How a small protein covers one face of LolB

The surface in question is a patch of LolB, an outer-membrane lipoprotein from Gammaproteobacteria that helps seat other lipoproteins in the outer membrane. The patch is built mostly of strands and the loops beside them, with the end of a helix at one edge. Greasy and aromatic side chains lie among many lysines and arginines, so a binder here meets both nonpolar ground and positive charge.

Target, LolB: MSEWRLHQKLLSAFSCYQAHGAFAYFSNQKKIYARFNWKQISSDRCQLILTNPLGKTEINLDIQSGSAKLIDNHGKCYTEKDAEMIIQKLSGISIPLINLRQWMLGLPGDATNFDLDSNGYLHALNYNYNGQCWTVIYKSYYDDIDPALPSNLELYQCDIQIKLRIDKWNL

Starting binder, 76 residues: NLSNLSWEELFDLLFGFMSGNYKGLDFSEYSKEEKKNFKDHLKDFLYDEYFGLSEEEKEQWKETIKEIDEFEKENQ

Computed backbone of the complex, before any changes:
Amino acid sequence: MSEWRLHQKLLSAFSCYQAHGAFAYFSNQKKIYARFNWKQISSDRCQLILTNPLGKTEINLDIQSGSAKLIDNHGKCYTEKDAEMIIQKLSGISIPLINLRQWMLGLPGDATNFDLDSNGYLHALNYNYNGQCWTVIYKSYYDDIDPALPSNLELYQCDIQIKLRIDKWNL
Amino acid sequence: NLSNLSWEELFDLLFGFMSGNYKGLDFSEYSKEEKKNFKDHLKDFLYDEYFGLSEEEKEQWKETIKEIDEFEKENQ
């Protein structure tokens, strides 16, 4: 089995984990600087918490198969069939959250156009989503963890750039 | 309800304090812990060149940290 196929297999075995860190989102009109906590509870359930600079939860998003629930900073609850619909409806930001789960682990998901770095880890991918082309570039990995997991990655779509720094993995 | 707001209004409602514009904040409205968290947040992005803050943002955020420190010193 190639080094990449083994790495891919090990990464694909994670069904419960937690990652926290920070991201910056840039578009022509808007900038966001936020801290996040991503908790994968099971293979089909995850929770994303964004916190504001004061340390308070701004968004609490709970995603399950066939449903998504968002609790905003005033305690109001929104329920939809799709987490991306909630985020788009409330913020105007469109991102492929299901793909982001795979990409955070260093997996291409269903992307077929990708390349590897000299260590055999995912380096870059291109992916079409609803007529929009996304590019993901992996800047660095925590290679003192087995399997190696991403520490910094960037996502690009049209005028959107997201710089993601994962500070800690809890496996 | 929220579905009728413009994109700018929705953005400000959900992400306003995360947008990076902190001019004119009234620090008397925040607890000591909130002010500490705020400084820690700004420093986290300031001290990591990865995020690529503009020079204007760097200057504004450094000044905001200084203003918080001065406020805390004056009000113990």
């Amino acid at each position: 089995m190639s080094e990449w196929r083994l790495h891919q297999k090990l990464l694909s075995a994670f069904s419960c984990y937690q990652a926290h860190g920070a991201f910056a989102y840039f578009s022509n009109q808007k900038k966001i600087y936020a801290r996040f906590n991503w908790k994968q509870i099971s293979s089909d359930r995850c929770q994303l918490i964004l916190t504001n600079p004061l340390g308070k939860t701004e968004i609490n998003l709970d995603i399950q198969s066939g449903s998504a629930k968002l609790i905003d900073n005033h305690g109001k609850c929104y329920t939809e069939k799709d987490a991306e619909m909630i985020i788009q409806k409330l913020s105007g930001i469109s991102i492929p959250l299901i793909n982001l789960r795979q990409w955070m682990l260093g997996l291409p998901g269903d992307a077929t156009n990708f390349d590897l770095d000299s260590n055999g880890y995912l380096h870059a991918l291109n992916y079409n989503y609803n007529g929009q082309c996304w590019t993901v570039i992996y800047k660095s990995y925590y290679d003192d963890i087995d399997p190696a997991l991403p520490s910094n990655l960037e996502l690009y779509q049209c005028d959107i750039q997201i710089k993601l720094r994962i500070d800690k993995w809890n496996l | 309800n929220l579905s009728n707001l413009s994109w700018e209004e929705l953005f400000d409602l959900l992400f306003g304090f995360m947008s990076g514009n902190y001019k004119g904040l009234d620090f008397s409205e925040y607890s000591k812990e909130e002010k500490k968290n705020f400084k820690d947040h700004l420093k986290d992005f300031l001290y990591d060149e990865y995020f690529g803050l503009s020079e204007e943002e760097k200057e504004q955020w450094k000044e905001t940290i200084k203003e918080i420190d001065e406020f805390e010193k004056e009000n113990q």

Every structure and every change in binding described here comes from a computer model judging predicted interfaces; none of it was measured.

In the starting design, the binder's Phe45 and Phe51 cover the target's Ala22, and its Phe38 sits on the target's Pro53 and Leu54. At the rim, the binder's Asp44 and Asp48 pair with the target's Arg165, and its Glu57 pairs with the target's Lys31. Which of these side chains can change, and into what?

1. Does mutating phenylalanine 45 to histidine and phenylalanine 51 to asparagine raise, lower or preserve binding to the target? It lowers it, by a large predicted margin, and the starting design remains the running best. Phe45, on the second helix, lies against the target's Ala22, Tyr33 and Ala34. Phe51, in the loop after it, covers Ala22, Phe23, Ala24 and Arg165. With both replaced, the model finds no dependable placement for the binder. Probably the more polar side chains make poor cover for this greasy ground, though the pair cannot say which mutation matters more.

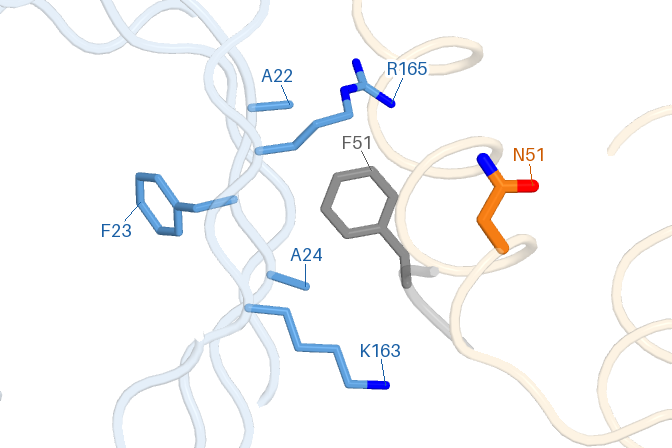
Phenylalanine 51 to asparagine, with the old side chain in gray, the new one in orange and the target's residues, including Ala22, Phe23 and Arg165, in blue. Each close-up shows one of several predicted models, with close polar atoms joined by dashes; only those that persist from model to model count as bonds in the text.

2. Is there a binding penalty from mutating glutamate 57 to aspartate and tryptophan 61 to tyrosine, both on the third helix? Yes, a large one is predicted, and the design is set aside. Glu57 had paired with the target's Lys31 and hydrogen-bonded to Tyr33, where Trp61 also rested. Now the binder shifts: Asp57 pairs with Lys56 instead, Tyr61 moves to Leu54, and Tyr50 loses its contacts with Leu164. The smaller ring at 61 may hold its place less well, but the two mutations arrive together.

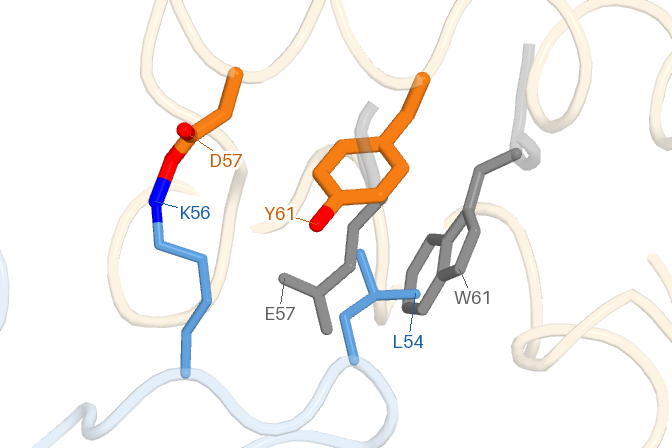
Glutamate 57 to aspartate and tryptophan 61 to tyrosine, with the old binder laid onto the new pose, near the target's Leu54 and Lys56.

3. Could mutating leucine 13 to valine and phenylalanine 51 to glutamine boost the binder's hold on the target? No, the model expects it to be far weaker, and the running best stands. Leu13, on the first helix, only grazes the target's Glu58, Asn73 and His74, while Phe51 covers Ala22, Phe23, Ala24 and Arg165. The modelled placement is again unreliable. A polar amide at 51 is a likely culprit, since it offers little to nonpolar neighbors, but valine 13 was present too.

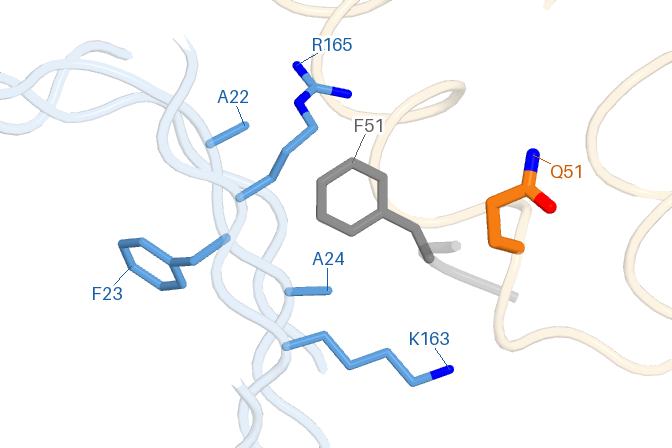
Phenylalanine 51 to glutamine, laid onto the earlier design's pose, beside the target's Ala22, Phe23, Ala24, Lys163 and Arg165.

4. Can a design with leucine 13 mutated to tyrosine and glutamate 57 to aspartate out-bind the running best? Yes, it is predicted to bind better, and it becomes the new running best. Tyr13 now rests on the target's His74, which leucine scarcely reached. Asp57 keeps both the salt bridge to Lys31 and the hydrogen bond to Tyr33. The gain may come from the aromatic ring beside the histidine, though neither mutation was tried alone. Aspartate 57 evidently can hold Lys31 when Trp61 is left in place.

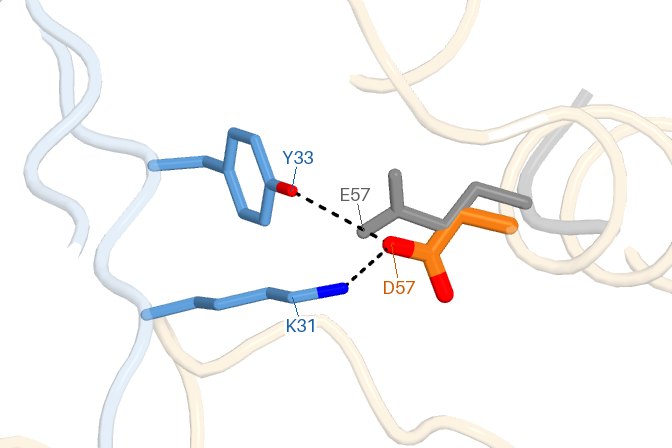
Glutamate 57 to aspartate, beside the target's Lys31 and Tyr33.

5. Up, down or flat: where does binding go when phenylalanine 38 becomes valine and serine 54 becomes alanine? Down, and steeply, by the model's estimate; neither mutation is kept. Phe38, on the second helix, covers the target's Pro53 and Leu54, and its backbone hydrogen-bonds with the backbone of Pro53. Ser54 hardly meets Lys31. The model cannot place this variant with any confidence. Valine is smaller and has no ring, so it probably covers the proline and leucine less fully.

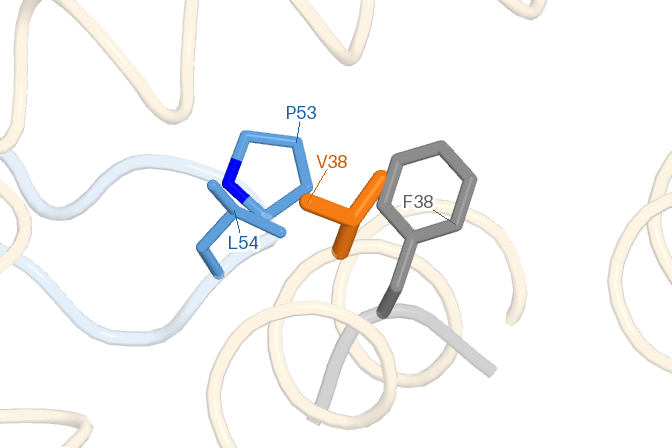
Phenylalanine 38 to valine, laid onto the earlier design's pose, beside the target's Pro53 and Leu54.

6. What do serine 19 to threonine and histidine 41 to phenylalanine do together: raise, lower or preserve binding? They are predicted to raise it, and both carry forward in a new running best. His41, on the second helix, had met only the target's Pro53. Phe41 reaches Tyr33, Ala34, Arg35, Asn52 and Pro53. Residue 19, in a loop, still just brushes Lys31 and Tyr33. The wider nonpolar cover from Phe41 is the likelier source of the gain, though the pair was not separated.

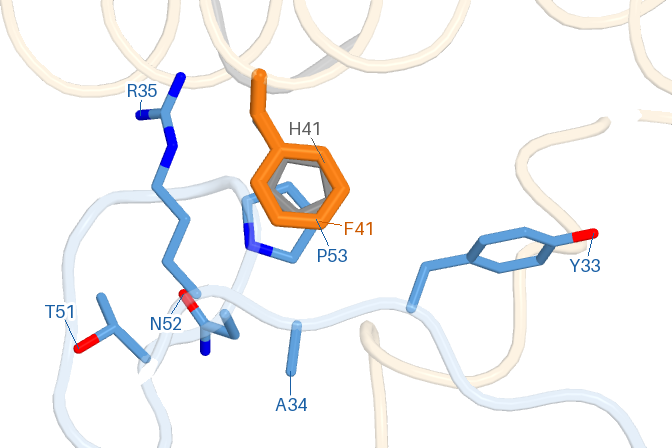
Histidine 41 to phenylalanine, beside the target's Tyr33, Ala34, Arg35, Thr51, Asn52 and Pro53.

7. Does the running best pay a penalty if phenylalanine 45 becomes leucine and leucine 53 becomes isoleucine? Yes, a plain one is predicted, and the running best is unchanged. Phe45 had covered the target's Ala22, Phe23 and Tyr33; Leu45 keeps only Tyr33. Ile53 stays on Tyr33, as leucine did. Elsewhere, Tyr13 loses its hydrogen bond to His74. Leucine is greasy but lacks a ring, and that may be why it covers less here.

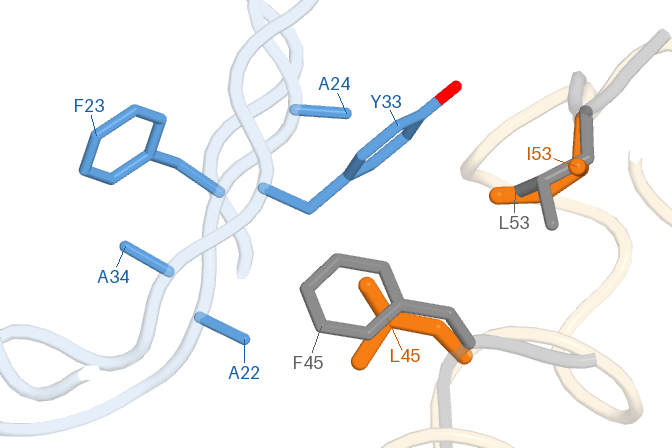
Phenylalanine 45 to leucine and leucine 53 to isoleucine, beside the target's Ala22, Phe23, Ala24, Tyr33 and Ala34.

8. Would threonine 19 to glutamate, joined with tryptophan 61 to tyrosine, strengthen the binder's grip? No, binding is expected to weaken, and the design is dropped. This is despite a new salt bridge from Glu19 to the target's Lys30. Tyr61 now only skims Tyr33, where tryptophan had rested, and Leu14 and Met18 lose their contacts with Leu90 and Leu50. One new charge pair apparently does not repay those losses.

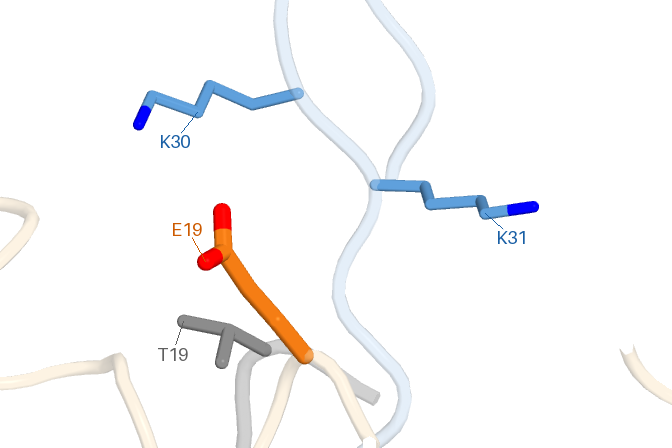
Threonine 19 to glutamate, beside the target's Lys30 and Lys31.

9. Can the variant with tryptophan 7 mutated to phenylalanine and tyrosine 13 to serine beat the running best? No, the prediction is roughly a tie, so the running best stays. On the first helix, Phe7 keeps the target's Ser91 and Gly92 but gives up Leu90. Ser13 drops His74 and only touches Asn73. The contacts lost do not explain why binding holds level, but evidently this pair of large side chains can be trimmed without a clear cost.

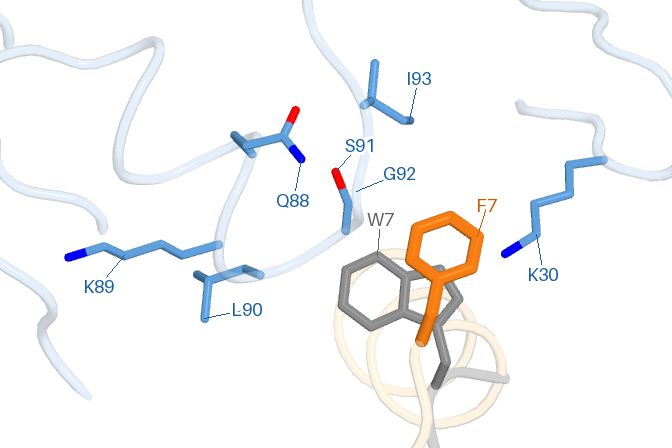
Tryptophan 7 to phenylalanine, beside the target's Leu90, Ser91 and Gly92 and their neighbors.

10. Up, down or flat after glutamate 34 becomes tryptophan and phenylalanine 45 becomes arginine? Far down, the model predicts, and neither is kept. Glu34 had paired with the target's Lys56 and lain on Leu54, while Phe45 covered Ala22, Phe23 and Tyr33. No trustworthy placement survives. The swap removes a negative charge and adds a positive one against a surface rich in lysine and arginine, which probably hurts.

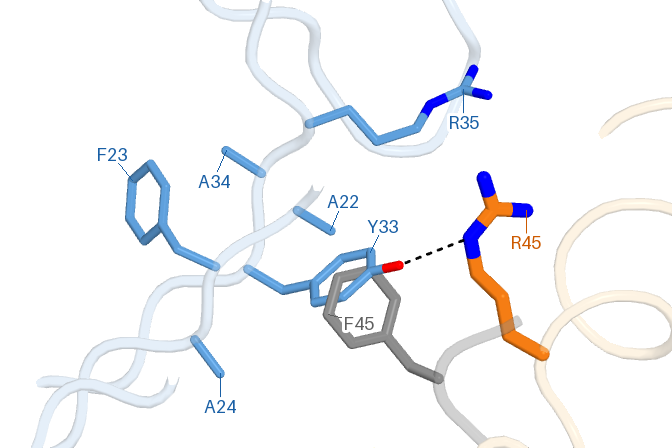
Phenylalanine 45 to arginine, beside the target's Ala22, Phe23, Ala24, Tyr33, Ala34 and Arg35.

11. Is binding raised, lowered or preserved by glutamate 49 to aspartate with glutamate 63 to arginine? It is preserved, as far as the model can tell, and the running best is left as it was. Neither position, one in a loop and one on the third helix, has a steady contact with the target before or after. Leu2 does lose Lys76, without visible effect. Side chains that do not meet the target probably have little direct say in binding.

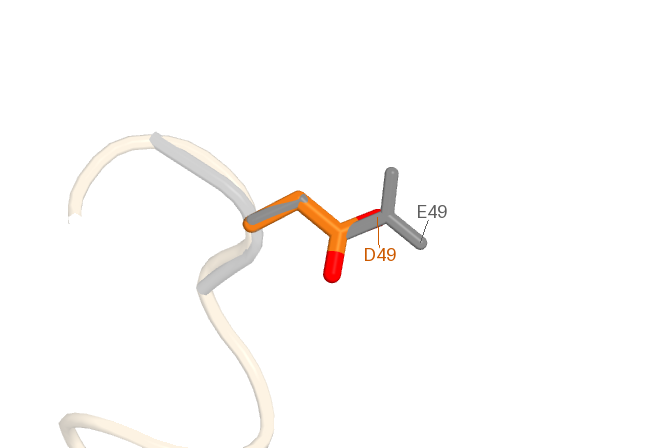
Glutamate 49 to aspartate, with no target residue close enough to be drawn.

12. Does it cost anything to mutate glutamate 34 to glutamine and phenylalanine 45 to tyrosine? Nothing clear, and there is no bonus either: predicted binding is about level, and the running best stays. Gln34 remains on the target's Leu54 but loses the salt bridge to Lys56. Tyr45 keeps Phe23 and Tyr33, and its side chain hydrogen-bonds to the backbone of Phe23 and Ala34. Those new bonds may offset the lost charge pair.

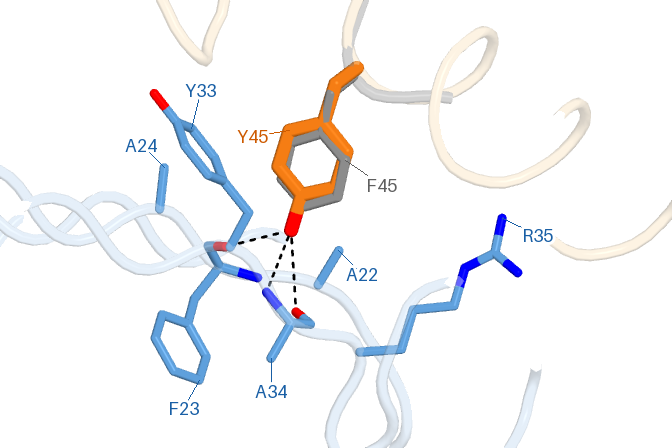
Phenylalanine 45 to tyrosine, beside the target's Ala22, Phe23, Ala24, Tyr33, Ala34 and Arg35.

13. Might phenylalanine 41 to tryptophan and aspartate 57 to asparagine improve the binder's hold? No, a large loss is predicted, and the running best stands. Phe41 had covered the target from Tyr33 to Arg35 and on to Asn52 and Pro53; Asp57 had paired with Lys31 and bonded to Tyr33. The model can no longer settle the binder on the surface. Asparagine has no charge to offer the lysine, and tryptophan may be too bulky for its site, but the blame cannot be divided.

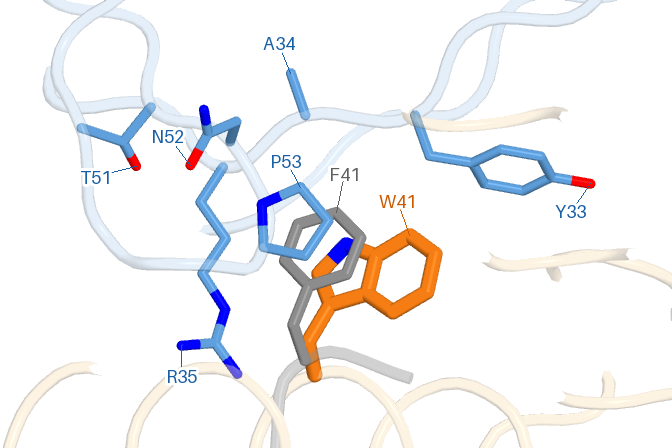
Phenylalanine 41 to tryptophan, laid beside the target's Tyr33, Ala34, Arg35, Thr51, Asn52 and Pro53.

14. Can tyrosine 13 to threonine, together with phenylalanine 41 to methionine, out-bind the running best? No, it is predicted to fall short, and it goes no further. Thr13 has no steady contact, so the target's His74 is left uncovered by it. Met41 keeps Ala34, Arg35 and Pro53 but lets go of Tyr33 and Asn52. Since losing Tyr13 was tolerated in an earlier pair, the narrower cover from methionine is a reasonable suspect, not a proven one.

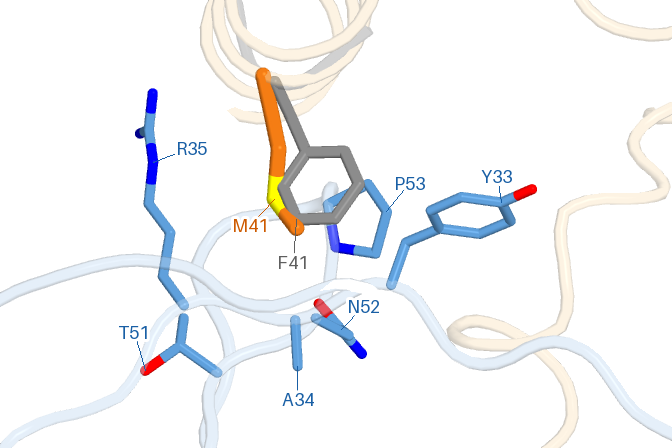
Phenylalanine 41 to methionine, beside the target's Tyr33, Ala34, Arg35, Thr51, Asn52 and Pro53.

15. Which way does binding move, up, down or not at all, when tryptophan 7 becomes glutamine and leucine 14 becomes isoleucine? Up, by the model's reckoning, and both mutations join the running best. Gln7 stays against the target's Ser91 and Gly92, and its side chain hydrogen-bonds to the backbone of Leu90. Ile14 keeps Leu90 and trades Ile59 for Tyr78. A polar side chain that can bond to exposed backbone may suit this edge better than a large ring, though isoleucine 14 may share the credit.

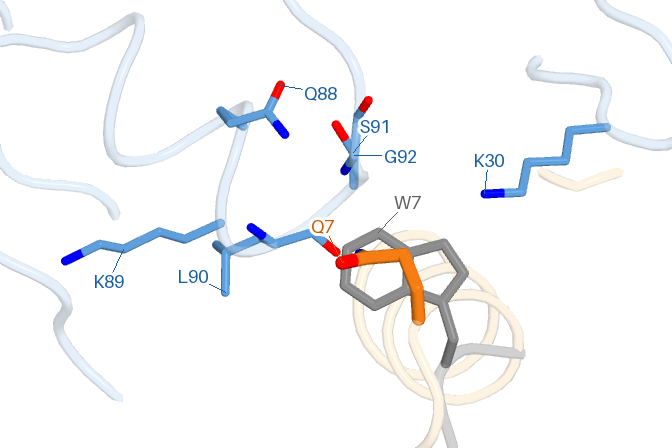
Tryptophan 7 to glutamine, beside the target's Lys30, Gln88, Lys89, Leu90, Ser91 and Gly92.

16. Do tyrosine 13 to phenylalanine and phenylalanine 51 to methionine raise, lower or preserve binding? They lower it, by a large predicted margin, and the running best is kept. Tyr13 had rested on the target's His74, with its backbone hydrogen-bonded there, and Phe51 had covered Ala22, Phe23 and Arg165. The modelled placement falls apart. Methionine is nonpolar but not aromatic, so greasiness alone may not be enough at 51, with the caveat that residue 13 changed as well.

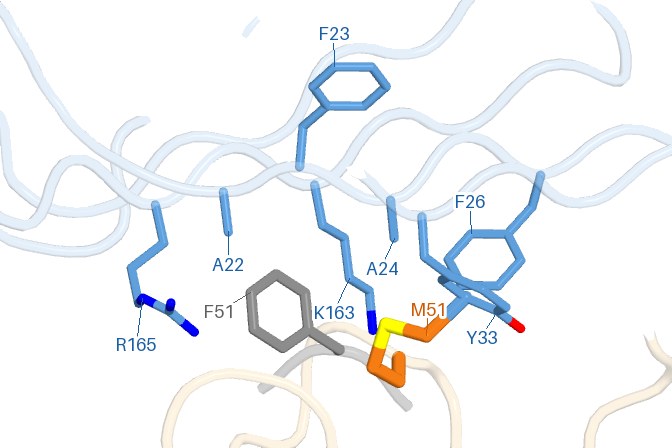
Phenylalanine 51 to methionine, laid onto the earlier design's pose, beside the target's Ala22, Phe23, Ala24, Phe26, Tyr33, Lys163 and Arg165.

The best design overall is therefore the one that took in glutamine 7 and isoleucine 14, on top of tyrosine 13, threonine 19, phenylalanine 41 and aspartate 57. It is predicted to bind far better than the starting design.

Final binder: NLSNLSQEELFDYIFGFMTGNYKGLDFSEYSKEEKKNFKDFLKDFLYDEYFGLSEEDKEQWKETIKEIDEFEKENQ

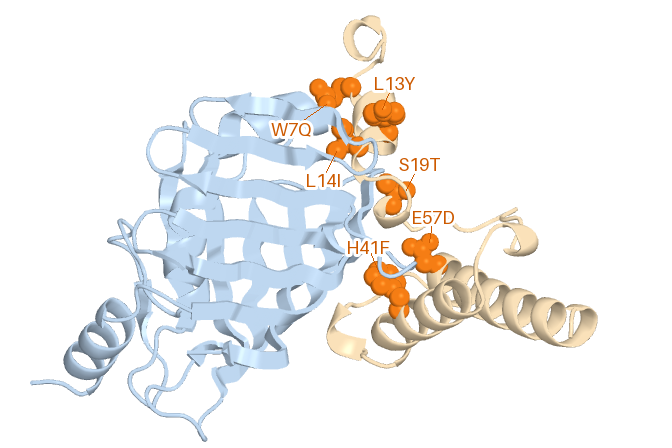
The whole final complex, with the target in pale blue, the binder in pale orange and the side chains that differ from the start as orange spheres.

What, then, does this face of LolB want from a binder? The predictions favor aromatic side chains over the nonpolar center. Phenylalanine at 51 looks hardest to replace: asparagine, glutamine and methionine each came with a large loss, always beside a second mutation. Position 45 favors phenylalanine or tyrosine over leucine, histidine or arginine. Position 41 favors phenylalanine over histidine, methionine or tryptophan, and phenylalanine 38 is best left alone.

Around that center, the predictions favor negative charge facing the target's lysines and arginines. An acid at 57 can hold Lys31, and aspartate does so while tryptophan 61 stays; both designs with tyrosine at 61 lost ground. Asp44 and Asp48 pair with arginines, though neither was varied. Glutamate 34 seems less strict, since glutamine was tolerated beside tyrosine 45.

At the helical edge, glutamine 7 is favored for its bond to the target's backbone. Tyrosine 13 arrived with a gain, yet serine there was tolerated in one pair, so its worth is uncertain. The things to avoid are polar or positive side chains over the greasy center, and trading established contacts for a single new charge pair. Because every design changed two residues at once, these are leanings for each position, not proofs.